# Reading a nanobody interface with HlyU, substitution by substitution

The target was the transcriptional activator HlyU from Glaciecola, and the sequence used may represent just one domain of it. The site was a mostly hydrophobic helical surface late in the chain, together with the end of an earlier helix. The binder was a nanobody (VHH), numbered here sequentially along its chain rather than by an antibody scheme. Every structure and effect below was computed, and none rests on a binding measurement.

Target sequence: MDLKKLENSSKEAESLLKTLANSNRLMILCYLIKGPMTVSGLSESLALSQSAVSQHLLRLKQSNIVLVESKGKHAWYRIDSAEVTALMAVIQLIYCRNEEDLL

Starting nanobody: QVQLVESGGGSVQAGGSLRLSCAASGSISDFLYMGWYRQAPGKQRELVAAIVNVGITVYADFVKGRFTISRDNAKNTVYLQMNSLKPEDTAVYYCKALDLYPPPGRPRAEYWGQGTQVTVSS

At the start, the nanobody's Leu32, in CDR1, lay against the target's Thr85 and Ala89. Tyr33 (CDR1), Leu47 (framework), and Ala50 and Val58 (CDR2) surrounded the target's Leu93. Also in CDR2, Val52 met the target's Ala86 and Val90, Val54 met Ala86, and Ile56 met Val90. From CDR3, Arg108 hydrogen-bonded to the backbone of the target's Ile33 and Lys34.

Each step substituted nanobody residues in the working design, meaning the best one up to that point, and was judged against it.

## Step 1: Positions 98 and 110

Changing leucine 98 to valine and glutamate 110 to valine, both in CDR3, was predicted to be very helpful. Leu98 had only grazed the target's Ile33, whereas Val98 sat against Leu103, the last residue of the target sequence. Glu110 had had no stable partner, and Val110 brushed that same leucine. The nanobody's Lys96 also gained a hydrogen bond to the Leu103 backbone, and its Arg108 came to rest against Leu103.

A shorter side chain and the removal of a negative charge may have made room for the target's tail, though neither substitution could take the credit alone. Both were carried forward.

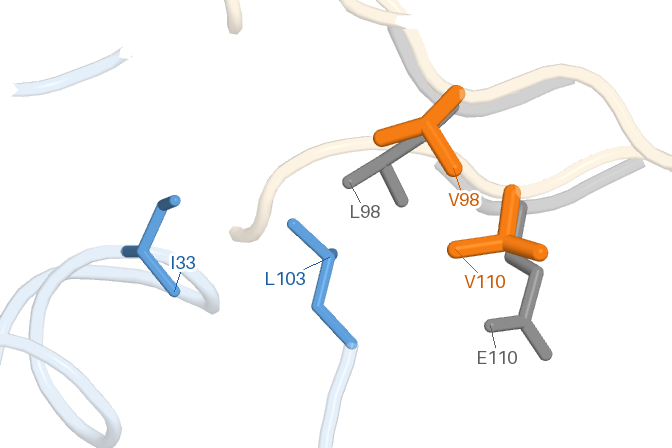
Leucine 98 to valine and glutamate 110 to valine near the target's Ile33 and Leu103, with old side chains gray, new ones orange and target residues blue. These views use one predicted model apiece and draw its polar contacts as dashes; the text counts only contacts that most of the models share.

## Step 2: Positions 54 and 106

Valine 54 to threonine in CDR2, with arginine 106 to glutamate in CDR3, was predicted to be helpful. Val54 had rested on the target's Ala86, while the similarly shaped but more polar threonine only skimmed it. Position 106 touched the target's Pro36 lightly both before and after its charge reversal. These contacts did not explain the gain. Both substitutions joined the working design.

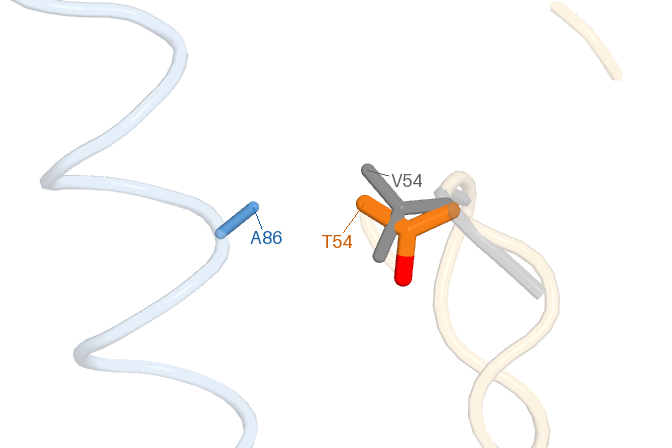
Valine 54 to threonine beside the target's Ala86.

## Step 3: Positions 56 and 59

The CDR2 pair of isoleucine 56 to asparagine and tyrosine 59 to phenylalanine was predicted to be harmful. Ile56 had covered the target's Val90, but polar Asn56 found no lasting contact. Tyr59 had made a backbone hydrogen bond with the target's Arg97, which Phe59 merely brushed. Either loss could have mattered, and the pair was dropped.

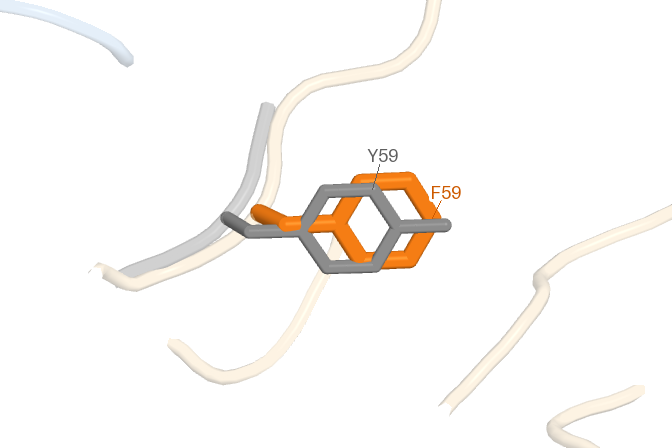
Tyrosine 59 to phenylalanine, with no target residue near enough to be drawn.

## Step 4: Position 96

Replacing lysine 96 with isoleucine in CDR3 was predicted to be very harmful. Isoleucine lay against the target's Leu102, but had no side-chain donor to keep the hydrogen bond to the Leu103 backbone. The nanobody's Tyr33 lost the hydrogen bond it had by then formed to that backbone, and Arg108 lost its contact with Leu103.

New contacts did appear, from the nanobody's Tyr33, Gln44 and Val110 to the target's Ala89, Glu100 and Leu103 respectively. They apparently could not make up for the polar grip on the tail, and Lys96 stayed.

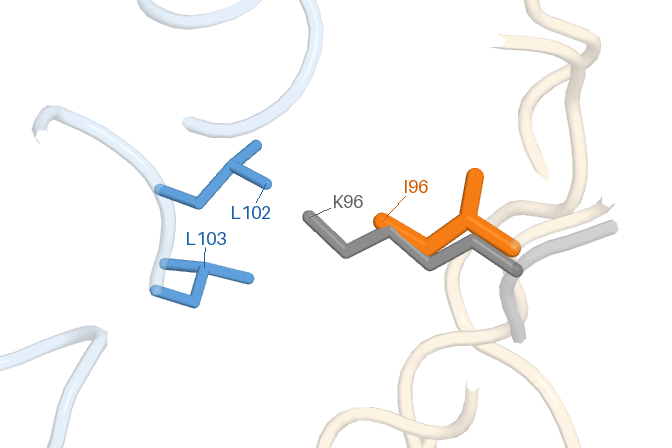
Lysine 96 to isoleucine beside the target's Leu102 and Leu103.

## Step 5: Positions 33 and 108

Tyrosine 33 to tryptophan in CDR1, plus arginine 108 to glutamine in CDR3, was predicted to be strongly harmful. The variant could not be placed reliably on the target, so its contacts were unknown. Tyr33 had linked the target's Leu93 and Leu103, while Arg108 had linked Ile33, Lys34 and Leu103. Tryptophan is bulkier and lacks the hydroxyl, and glutamine is shorter and uncharged, so either could have disturbed the fit. Neither was kept.

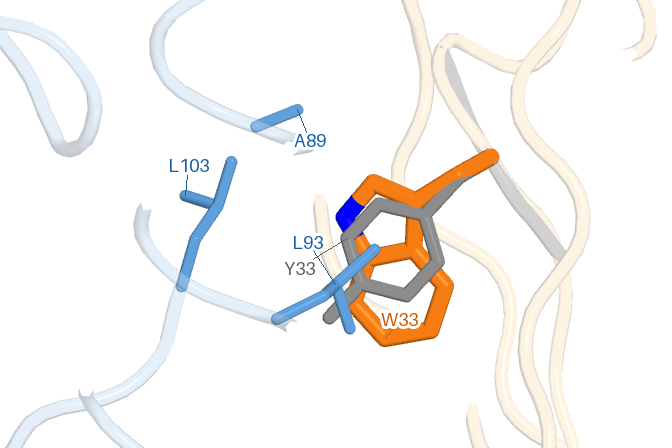
Tyrosine 33 to tryptophan, overlaid on the earlier design's pose, with the target's Ala89, Leu93 and Leu103.

## Step 6: Position 108

On its own, arginine 108 to glycine was predicted to be very harmful, and it left the binding position uncertain. Glycine could in principle keep the backbone-to-backbone hydrogen bond with the target's Lys34, but it had no side chain to reach the Ile33 backbone or lean on Leu103. It may also have loosened CDR3. This isolated change showed that the model depended on Arg108, which was retained.

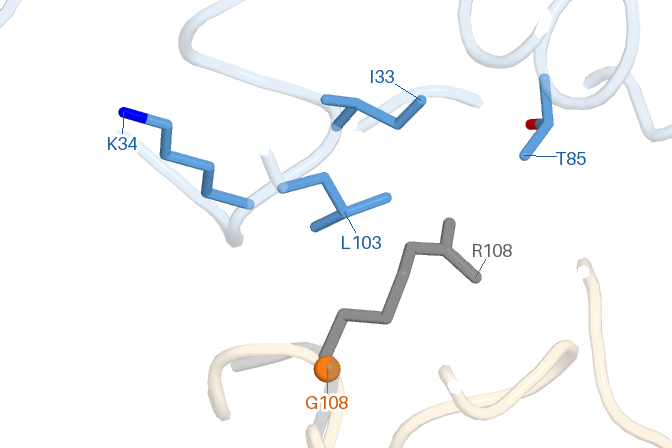
Arginine 108 to glycine, overlaid on the earlier design's pose, with the target's Ile33, Lys34, Thr85 and Leu103.

## Step 7: Positions 56 and 98

Combining isoleucine 56 to asparagine with valine 98 to alanine was predicted to be severely harmful, and no trustworthy complex emerged. The original side chains had given hydrophobic cover to the target's Val90 and Leu103 respectively. Asn56 had appeared in the milder setback of step 3, which hinted that trimming Val98 added damage, although the accompanying substitutions differed. The working design stood.

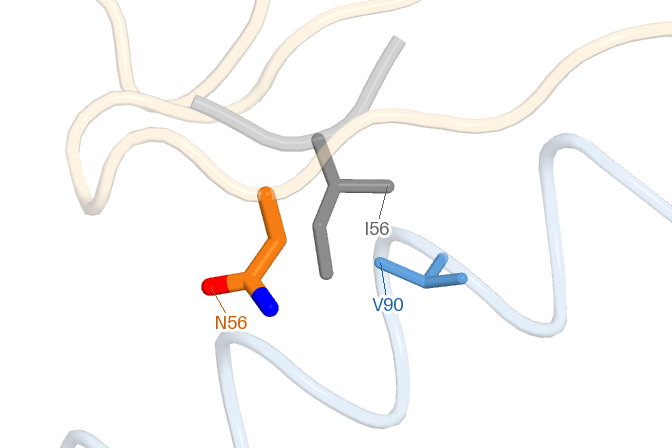
Isoleucine 56 to asparagine near the target's Val90.

## Step 8: Position 53

A single CDR2 substitution, asparagine 53 to leucine, was predicted to be very harmful. Both residues made only glancing contact with the target's Ala86, so the contacts offered no explanation. Asparagine often supports turns, and it may have helped shape this loop. It remained in place.

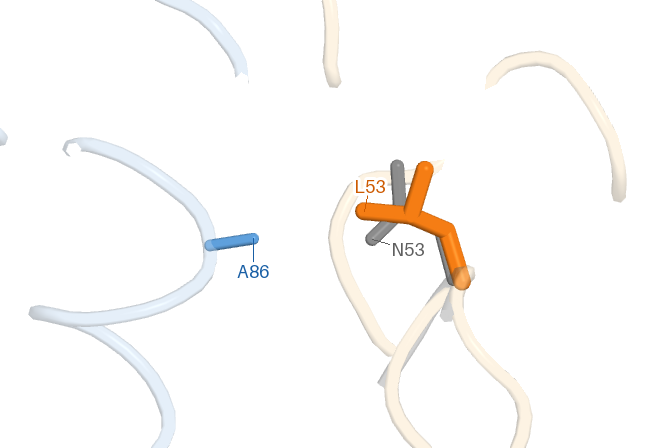
Asparagine 53 to leucine near the target's Ala86.

## Step 9: Positions 32 and 108

With leucine 32 to isoleucine in CDR1 and arginine 108 to histidine in CDR3, the predicted effect was strongly harmful. The model settled on no dependable arrangement. Leu32 had fitted against the target's Thr85 and Ala89, and isoleucine branches closer to the backbone. Histidine lacks the reach that probably let arginine span Ile33 and Leu103 on the target. The two effects could not be separated, and both substitutions were discarded.

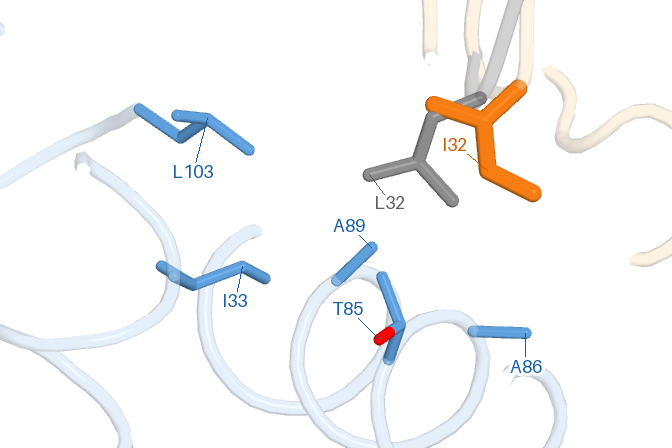
Leucine 32 to isoleucine, overlaid on the earlier design's pose, with the target's Ile33, Thr85, Ala86, Ala89 and Leu103.

## Step 10: Position 32

Leucine 32 to lysine, made alone, was predicted to be very harmful and gave no credible placement. The small, uncharged Thr85 and Ala89 of the target had suited a leucine. Lysine probably fitted them poorly, bringing a different shape and a charge with no obvious partner. Leu32 was kept.

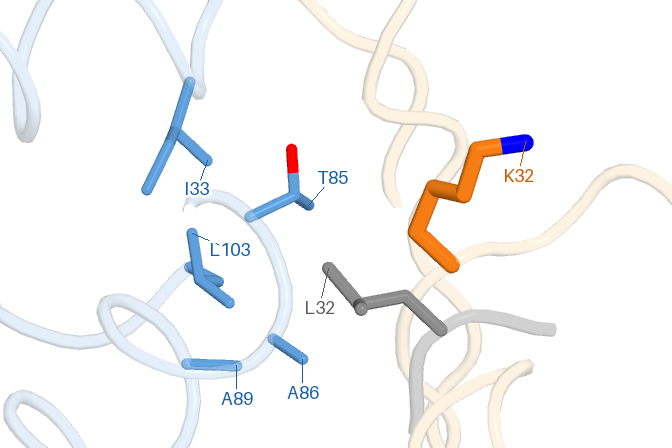
Leucine 32 to lysine among the target's Ile33, Thr85, Ala86, Ala89 and Leu103.

## Step 11: Positions 105 and 108

Two CDR3 substitutions, glycine 105 to valine and arginine 108 to leucine, were together predicted to be severely harmful. How this variant sat on the target was unresolved. Gly105 had only skimmed the target's Pro36 and Lys71. Leucine at 108 offered hydrophobic bulk but no side-chain donor for the Ile33 backbone. Since losing arginine might have been enough, little could be concluded about Val105. Neither went forward.

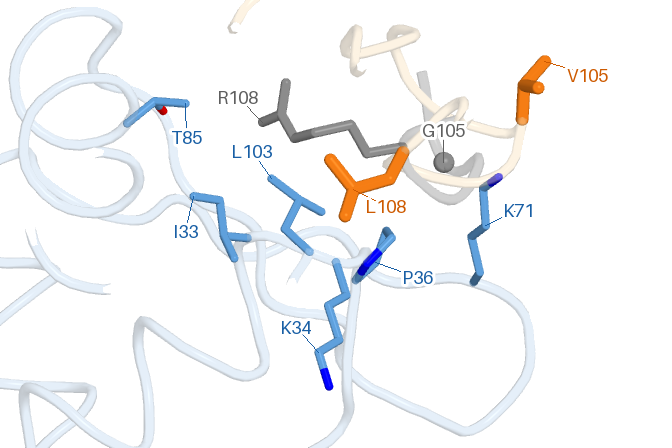
Glycine 105 to valine and arginine 108 to leucine, overlaid on the earlier design's pose, with the target's Ile33, Lys34, Pro36, Lys71, Thr85 and Leu103.

## Step 12: Positions 32 and 105

Pairing leucine 32 to isoleucine with glycine 105 to glutamate was predicted to be very harmful, again without a reliable complex. Isoleucine may have spoiled the fit against the target's Thr85 and Ala89. Alternatively, glutamate may have been unwelcome near Pro36 and Lys71, where the target also carried the acidic Glu69. The working design was unchanged.

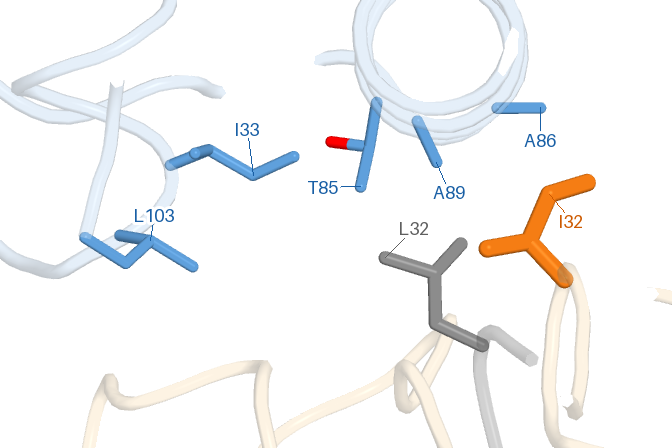
Leucine 32 to isoleucine among the target's Ile33, Thr85, Ala86, Ala89 and Leu103.

## Step 13: Position 58

Lengthening valine 58 to leucine in CDR2 was predicted to be harmful. Valine had nestled against the target's Leu93 and Ile94, and leucine kept both while also reaching Val90. The added contact thus brought no benefit, perhaps because the larger side chain crowded an already filled space. Val58 stayed.

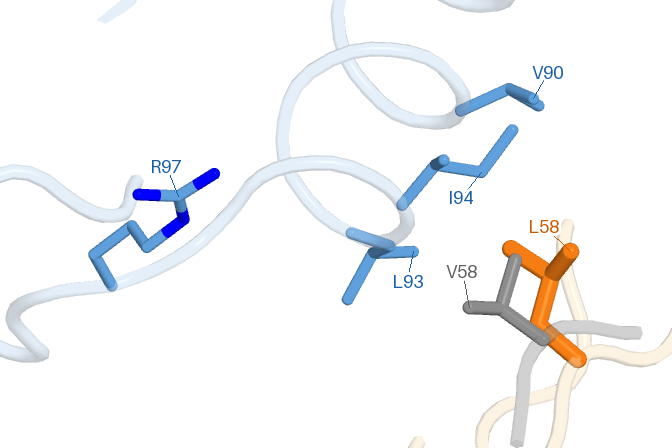
Valine 58 to leucine with the target's Val90, Leu93, Ile94 and Arg97.

## Step 14: Positions 56 and 96

The conservative pair of isoleucine 56 to leucine and lysine 96 to arginine was predicted to be strongly harmful. Leu56 failed to hold the contact with the target's Val90. Arg96 preserved the hydrogen bond to the Leu103 backbone and added contact with Leu102. However, the nanobody's Tyr33 lost its bond to Leu103, Arg108 came away from that residue, and Val58 left Ile94.

The losses around the tail echoed step 4, suggesting that size mattered at 96 as well as hydrogen bonding, though Leu56 may have contributed. Both were set aside.

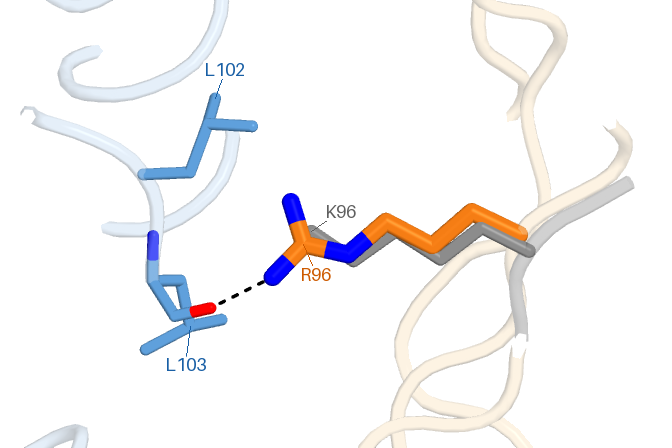
Lysine 96 to arginine beside the target's Leu102 and Leu103.

## Step 15: Positions 106 and 108

Glutamate 106 to aspartate with arginine 108 to lysine preserved both CDR3 charges, yet was predicted to be very harmful. No convincing binding position was found. Glu106 had only brushed the target's Pro36, making the loss of Arg108 the likelier cause. Lysine lacks the flat guanidinium group, with its several donors, that may have suited the target's Ile33 backbone and nearby Leu103. The pair was not adopted.

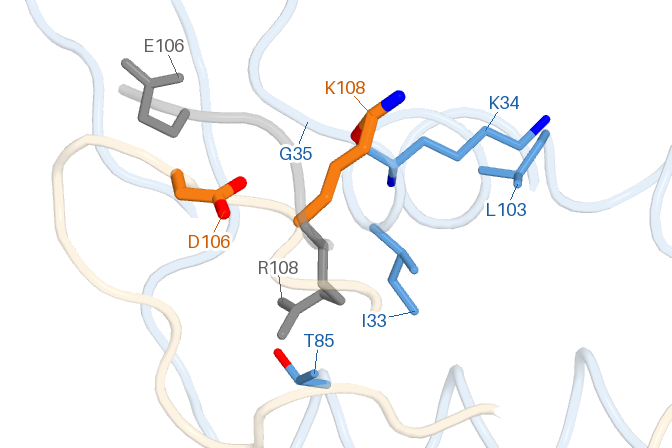
Glutamate 106 to aspartate and arginine 108 to lysine, with the target's Ile33, Lys34, Gly35, Thr85 and Leu103.

## Step 16: Position 98

Valine 98 to isoleucine was predicted to be harmful. Isoleucine still lay against the target's Leu103, but the nanobody's Tyr33 lost its hydrogen bond to that residue and Arg108 lost its contact there too. One extra carbon seemed enough to nudge the tail away from its other partners, so Val98 was retained.

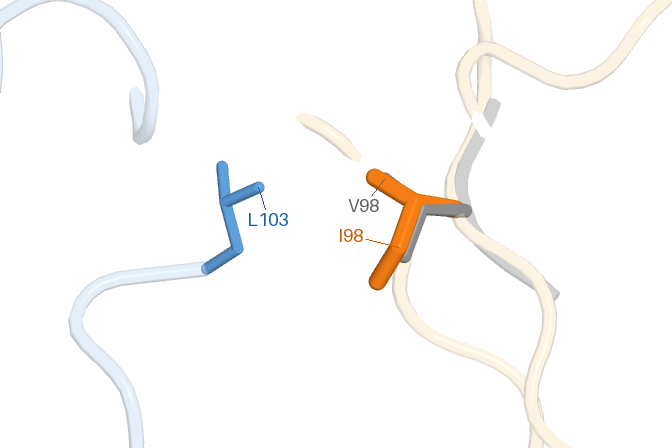
Valine 98 to isoleucine beside the target's Leu103.

## Step 17: Position 105

Exchanging glycine 105 for tryptophan in CDR3 was predicted to be helpful. Glycine had just grazed the target's Pro36 and Lys71. Tryptophan settled against both and extended across the strand residues Leu67, Val68, Glu69, Trp76, Tyr77 and Arg78, hydrogen-bonding to Glu69. Its broad ring and NH donor appeared well matched to this mixed aromatic, aliphatic and charged surface. It entered the working design.

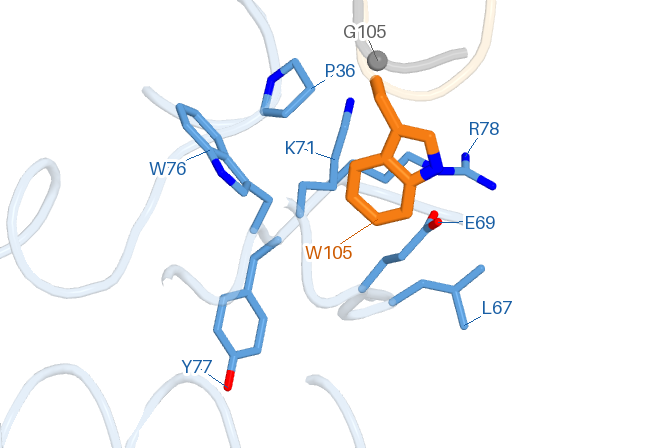
Glycine 105 to tryptophan with the target's Pro36, Leu67, Glu69, Lys71, Trp76, Tyr77 and Arg78.

## The resulting design

The best design overall came from step 17 and carried Thr54, Val98, Trp105, Glu106 and Val110. It was predicted to be far better than the start, with a confidently modelled interface. Its framework also contributed, with Tyr37 against the target's Leu102 and Arg45 against Glu99.

Final nanobody: QVQLVESGGGSVQAGGSLRLSCAASGSISDFLYMGWYRQAPGKQRELVAAIVNTGITVYADFVKGRFTISRDNAKNTVYLQMNSLKPEDTAVYYCKAVDLYPPPWEPRAVYWGQGTQVTVSS

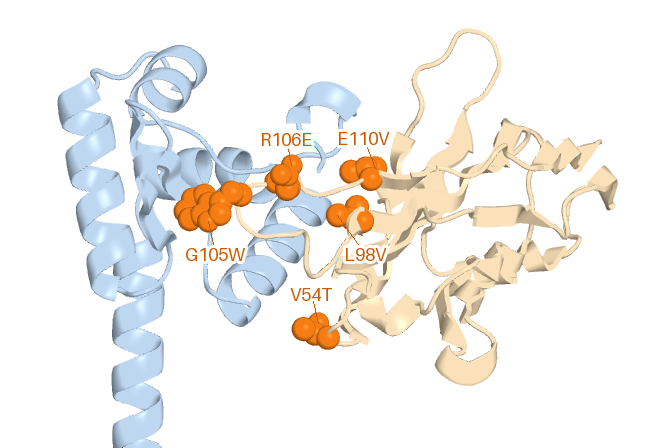
The whole final complex, with the target pale blue, the nanobody pale orange and side chains that differ from the start as orange spheres.

## What this target wanted from a binder

On the target's helix from Thr85 to Ile94, the predictions favored closely fitted hydrophobic side chains, namely the nanobody's Leu32, Ile56 and Val58, supported by Tyr33, Leu47, Ala50 and Val52. Around the target's Leu103 they favored a compact Val98, with Lys96 and Tyr33 bonding to the backbone. They also favored Arg108 as the bridge from that tail to the target's Ile33 and Lys34, and a large aromatic donor, Trp105, on the target's strands.

The predictions argued against a lysine at nanobody position 32, extra bulk at 58 or 98, and leucine in place of Asn53. Every variant that replaced Ile56, Lys96 or Arg108 also fared worse, though many carried a second substitution. Added contacts were favored where they covered open target surface, and disfavored where they came at the cost of the hydrogen bonds holding the tail.